User: The target is a rhodanese-like domain-containing protein from an unclassified Nodosilinea, possibly a single domain of it.

Target sequence: MLGQPAIAASAPALEVSPGLETAVGDFLQHIPRGFYGVRDEAKIKAKVAEGKTLFIDVREPSEYGGGHIPGAINIPLRELAQHLDQVPHDQPVMLYCSTGYRTGIGVMALQLLGYDNVEGYPPSYVGWQQAQQN

Starting nanobody: QVQLAESGGGLVQAGGSLRLSCAASGRTFSLQYLGWFRQAPGKERDFVAGIFLDVDEIYYADSVKGRFTITRDNYKNTLYLQMDSLKPEDTAVYYCKGFYWDSSLRRQRHVWGQGTLVTVSS

Co-folded model of the target and the binder:
Amino acid sequence: MLGQPAIAASAPALEVSPGLETAVGDFLQHIPRGFYGVRDEAKIKAKVAEGKTLFIDVREPSEYGGGHIPGAINIPLRELAQHLDQVPHDQPVMLYCSTGYRTGIGVMALQLLGYDNVEGYPPSYVGWQQAQQN
Amino acid sequence: QVQLAESGGGLVQAGGSLRLSCAASGRTFSLQYLGWFRQAPGKERDFVAGIFLDVDEIYYADSVKGRFTITRDNYKNTLYLQMDSLKPEDTAVYYCKGFYWDSSLRRQRHVWGQGTLVTVSS
């Protein structure tokens, strides 16, 4: 009789439908212009000053409350799909986070959902803070 | 809803001064931004100066730095643009712009004033 130690439950594997695999594959083969985002700090400062671009901070509320890009609204990444009513289709939209990681996820998600007006700011809030100190 | 009304435009000689006013009314507590833009004939509206009320930060276009100053009167909900050392190239229609969060629509809303003409003669 083989006694086995209790095995901790592993995380379940993701279920991937053929439709999801196809959509992701198509996106990756045809990455939209704007997905790689805007890294030029002078360009970001101009976009902020002009007030035509909606900045969306995808960080958690406590991070947003500690400081944010002027005029930005907060939609945490984990809640992005539940708040699509706050993301316009007829205005330039720019996502950012702390250092860019969550930004890439959010931009891909919105672009897969048909938002052709969404870009990222990968330097994000850390980059913004550094640019303001120069 | 927020409404903006500009005043203070007029004719002034080069080197002179003028003060523009932008009075905000309505749900002004929701304002995130107030700023000034200008449009010369045949050109796009260009940013001049603005304040982000959520972070209390003021921005100026390079072309007006040192000559134009934003101030505000929170009691009157009014933004001022003090324009000194005016040049003929400052001639334009000056527009006040704001944006605010509309909680009922769950959307950022943008609003413009009607514009006020500033003419700087040489």

Where is the site?

Expert: It spans the target's helical Lys45, Val48, Ala49 and Glu50, the loop residues Gly51, Pro70 and Gly71, and a stretch from His83 to Gln91. All structures and outcomes here are computed, not measured. Numbering is sequential along each chain, with no antibody scheme.

User: What do the nanobody mutations p.Gln32Asn and p.Leu105Pro do?

Expert: Gln32 in CDR1 grazes target Gly71 and Ile73, while Leu105 in CDR3 has no lasting contact. The pair is predicted to stabilize the complex and becomes the baseline. Neither new residue holds the target, but binder Tyr33 gains packing against target Ala49 and Gly51 and a hydrogen bond to the Glu50 backbone. Binder Asp54 and Val55 lose contacts around target His68. The benefit may be indirect and cannot be assigned to either mutation.

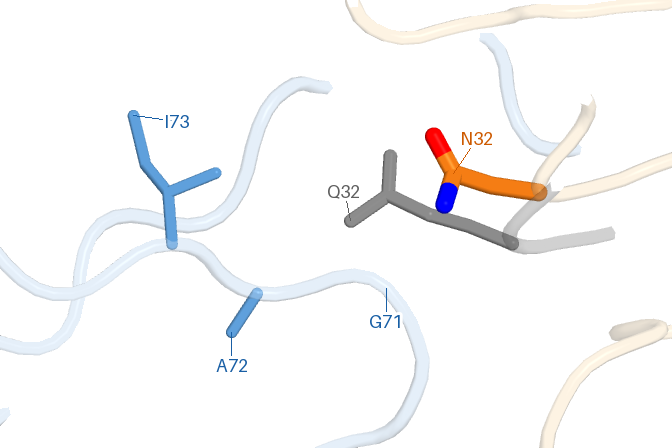
p.Gln32Asn, with the old side chain gray, the new one orange, and target Gly71, Ala72 and Ile73 blue. Throughout, dashed lines are the polar contacts of just the one model drawn; the text counts only contacts that most of the models share.

User: What about p.Tyr33Glu with p.Tyr59Thr?

Expert: Tyr33 lies against target Ala49, Glu50 and Gly51, hydrogen-bonding to the backbone of the first two. Tyr59 in CDR2 rests on target Lys45 and Ala49. The predicted loss is large, so the baseline stays. No reliable binding arrangement emerges, perhaps because two aromatic contact surfaces disappear together.

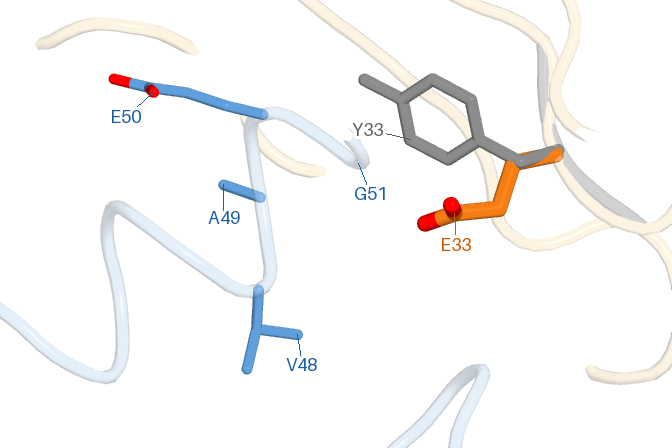
p.Tyr33Glu overlaid on the baseline pose, beside target Val48 through Gly51.

User: And p.Phe52Val?

Expert: Phe52 in CDR2 sits against target Val48, Pro70 and Gly71. This candidate greatly underperforms in silico and is dropped. Its placement is uncertain; valine is probably too short to span that largely nonpolar patch.

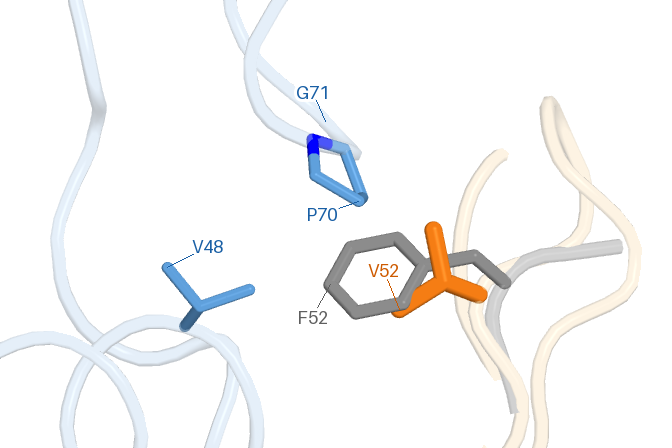
p.Phe52Val overlaid on the baseline pose, with target Val48, Pro70 and Gly71.

User: How do p.Tyr33Asp and p.Lys97Tyr fare?

Expert: Tyr33 bonds to the target backbone at Ala49 and Glu50, and Lys97 in CDR3 does so at Gly51. The pair is expected to hurt badly and is not kept. The complex cannot be modelled with confidence. Disrupting neighboring backbone bonds is a plausible cause, though each mutation's share is unknown.

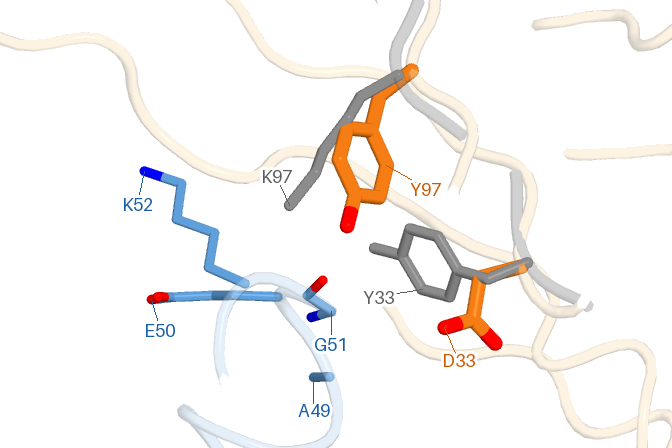
p.Tyr33Asp and p.Lys97Tyr superimposed on the baseline pose, near target Ala49 through Lys52.

User: What happens with p.Glu57Asp and p.Arg106Ser?

Expert: Glu57 in CDR2 just brushes target Pro70, and Arg106 in CDR3 leans on target Gln86. The predicted effect is about neutral, and the baseline stands. Both replacements keep those contacts, which may explain the tie. Elsewhere, binder Tyr59 reaches target Val48, while binder Arg107 and Gln108 lose contacts with target Asp85 and Leu54, respectively.

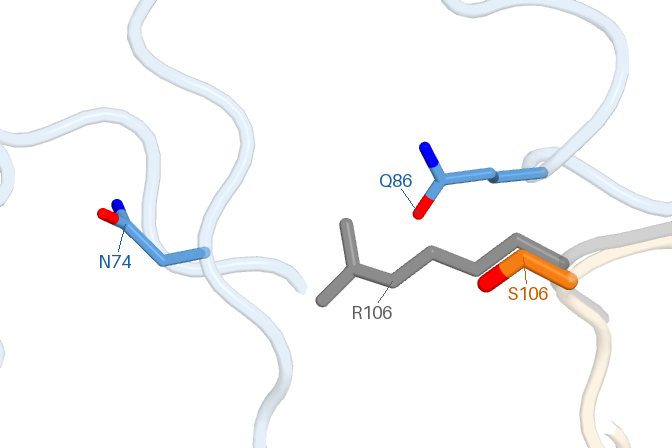
p.Arg106Ser with target Asn74 and Gln86.

User: And p.Tyr33Thr with p.Arg106His?

Expert: Tyr33 covers target Ala49 through Gly51, and Arg106 meets target Gln86. The combination is predicted to destabilize the complex severely and is set aside. It yields no dependable pose. Since position 106 accepts serine in the previous candidate, losing the tyrosine is the likelier cause, although histidine could contribute.

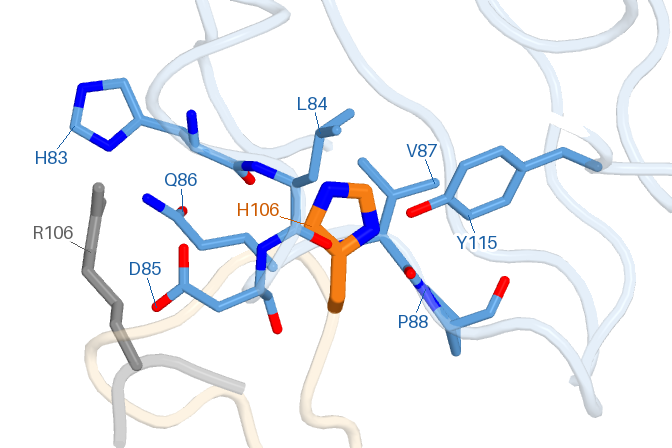
p.Arg106His overlaid on the baseline pose, near target His83, Asp85 and Gln86.

User: What does p.Leu31Phe do?

Expert: Leu31 in CDR1 makes no persistent target contact. The mutation brings a predicted gain and joins the baseline. Phe31 has no regular partner on the target either, but binder Tyr59 picks up target Val48 and binder Trp101 picks up target Gln86, while binder Gln108 leaves target Leu54. The ring might adjust the loops; direct contacts do not explain the result.

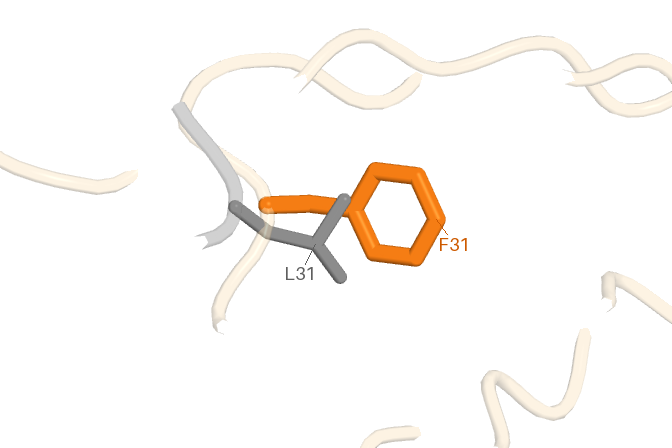
p.Leu31Phe, with no target residue near enough to draw.

User: How about p.Tyr33Arg and p.Trp101Phe?

Expert: Tyr33 holds the target's Ala49 to Gly51 segment, and Trp101 in CDR3 lies on target Ile73 and Gln86. A large predicted loss leaves the baseline unchanged. With no trustworthy pose, the reason is tentative: arginine may fit the tyrosine's place poorly, and phenylalanine offers less surface than tryptophan.

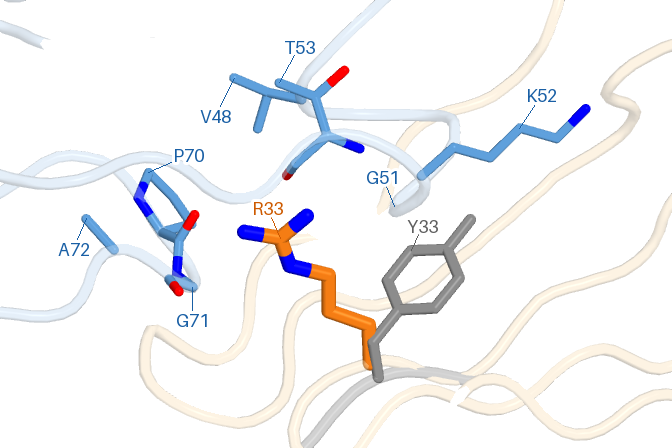
p.Tyr33Arg superimposed on the baseline pose, near target Val48, Gly51, Pro70 and Gly71.

User: And p.Tyr33Lys alone?

Expert: Tyr33 supplies both packing and backbone hydrogen bonds at target Ala49 and Glu50. Lysine is expected to hurt greatly and is rejected. The nanobody finds no convincing placement, suggesting that a flexible, charged chain cannot replace the rigid ring, even near the target's acidic Glu50.

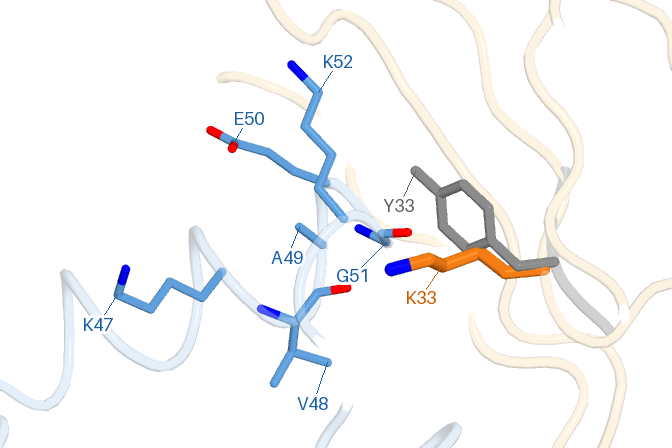
p.Tyr33Lys overlaid on the baseline pose, beside target Lys47 through Lys52.

User: What about p.Tyr33Phe?

Expert: Tyr33 again starts against target Ala49 through Gly51, bonded to the backbone. The candidate underperforms in silico by a wide margin and is discarded. Its binding mode is unresolved. Phenylalanine lacks only the hydroxyl, so that group's hydrogen bonding probably anchors this part of the interface.

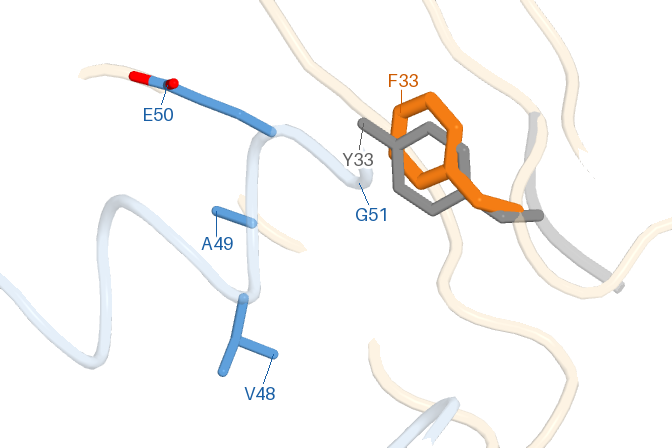
p.Tyr33Phe superimposed on the baseline pose, with target Val48 through Gly51.

User: How do p.Phe52Tyr and p.Pro105Thr compare with the baseline?

Expert: Phe52 contacts target Val48, Pro70 and Gly71, while Pro105 has no stable target partner. This candidate outperforms it in silico, and both mutations carry forward. Tyr52 keeps the packing and adds a hydrogen bond to the target's Val48 backbone. Thr105 remains unengaged, but binder Arg106 gains a hydrogen bond to target His83 and a salt bridge with Asp85. Binder Trp112 loses target Lys52. The added hydroxyl, a CDR3 freed from proline's constraint, or both could be responsible.

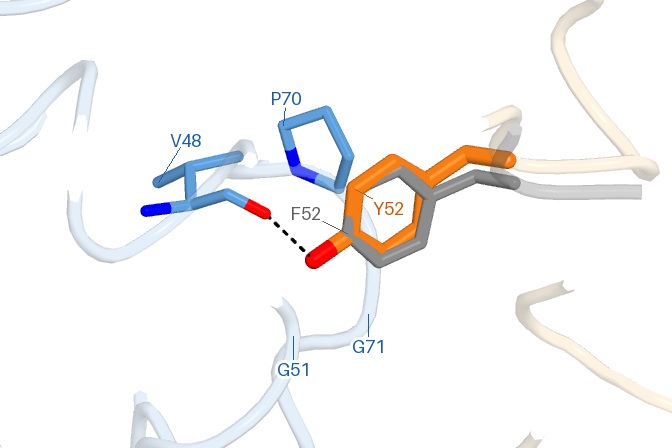
p.Phe52Tyr with target Val48, Gly51, Pro70 and Gly71.

User: What does p.Tyr59Thr do by itself?

Expert: Tyr59 now lies across target Lys45, Val48 and Ala49. Threonine is predicted to destabilize the complex sharply, so tyrosine stays. No clear pose results, probably because the small side chain cannot cover this face of the helix.

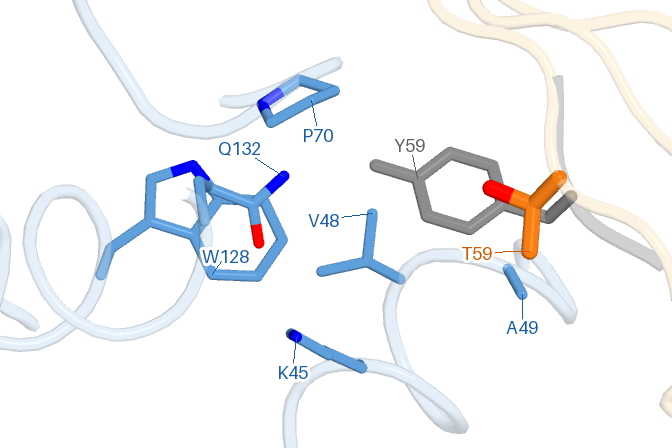
p.Tyr59Thr near target Lys45, Val48 and Ala49.

User: And p.Tyr59Gln with p.Arg106Phe?

Expert: Tyr59 covers that same helix, while Arg106 engages target His83, Asp85 and Gln86. The result is a heavy predicted loss, and neither is retained. The new contacts are uncertain, but glutamine lacks the ring and phenylalanine cannot form a salt bridge, so either could contribute.

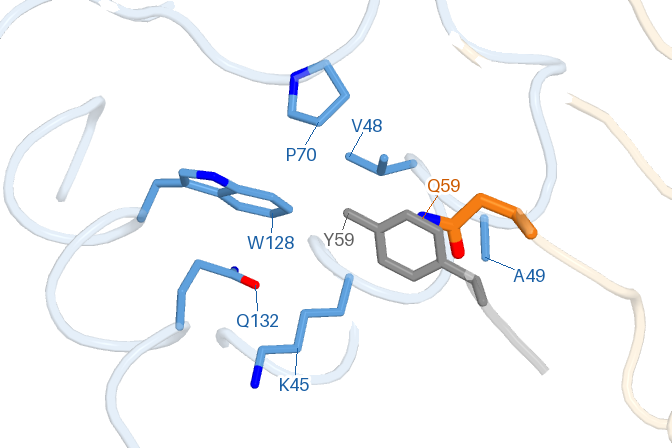
p.Tyr59Gln beside target Lys45, Val48 and Ala49.

User: What about p.Tyr59Leu?

Expert: Tyr59 touches target Lys45, Val48 and Ala49. Leucine is expected to hurt substantially, and the baseline holds. Leu59 keeps Val48 and Ala49 but misses Lys45. Binder Tyr33 loses contacts with target Ala49 and Glu50, while binder Asp54 and Val55 regain target His68. This suggests the nanobody shifts, and that hydrophobicity without tyrosine's reach is insufficient.

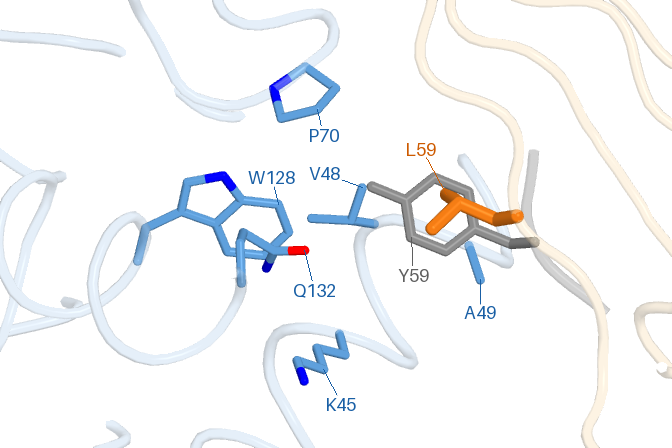
p.Tyr59Leu with target Lys45, Val48 and Ala49.

User: How does p.His110Gln fare?

Expert: His110 in CDR3 hydrogen-bonds to target Gln91. The predicted loss is large, so histidine remains. Gln110 only skims Gln91. Binder Tyr33 again loses contacts with target Ala49 and Glu50, while binder Asp54 bonds to target His68 and Gly71. The more rigid histidine may help set the whole nanobody's orientation.

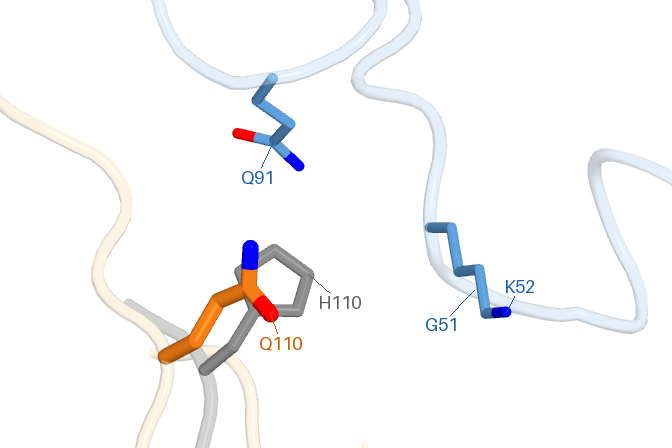
p.His110Gln with target Gly51, Lys52 and Gln91.

User: Which design is best overall?

Expert: The current baseline, which differs from the start by p.Leu31Phe, p.Gln32Asn, p.Phe52Tyr and p.Leu105Thr. It far outperforms the starting nanobody in silico, with a confidently modelled interface.

Final sequence: QVQLAESGGGLVQAGGSLRLSCAASGRTFSFNYLGWFRQAPGKERDFVAGIYLDVDEIYYADSVKGRFTITRDNYKNTLYLQMDSLKPEDTAVYYCKGFYWDSSTRRQRHVWGQGTLVTVSS

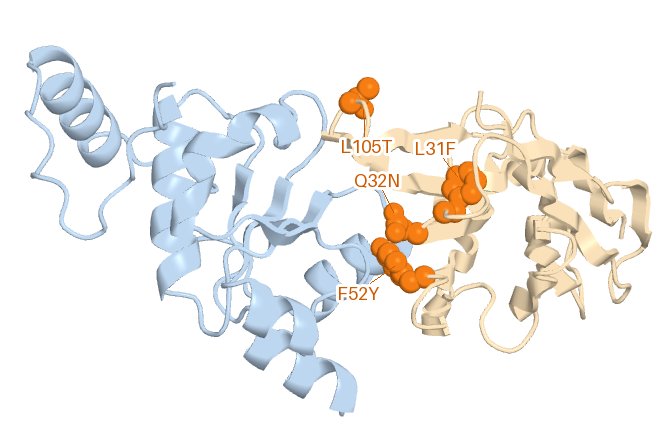
The final complex, with the target pale blue, the binder pale orange, and side chains that differ from the start as orange spheres.

User: What does this target want from a binder?

Expert: The predictions favor aromatic side chains that cover the target's Lys45 to Gly51 segment and hydrogen-bond to its exposed backbone. Binder Tyr33 appears to need its hydroxyl, Tyr52 combines a backbone bond with packing that extends to target Pro70 and Gly71, and Tyr59 spans the helix face.

In CDR3, they favor keeping His110 opposite target Gln91. The best model also retains binder Lys97 at target Gly51, binder Trp101 on target Ile73 and Gln86, and binder Arg106 at target Asp85. No candidate isolates those three, and serine appears tolerable at 106 in a baseline lacking the salt bridge.

Binder positions 31, 32 and 105, which make little direct contact, offer room for variation. The predictions argue against replacing Tyr33, even with phenylalanine, shrinking the side chains at 52 or 59, or exchanging His110 for glutamine.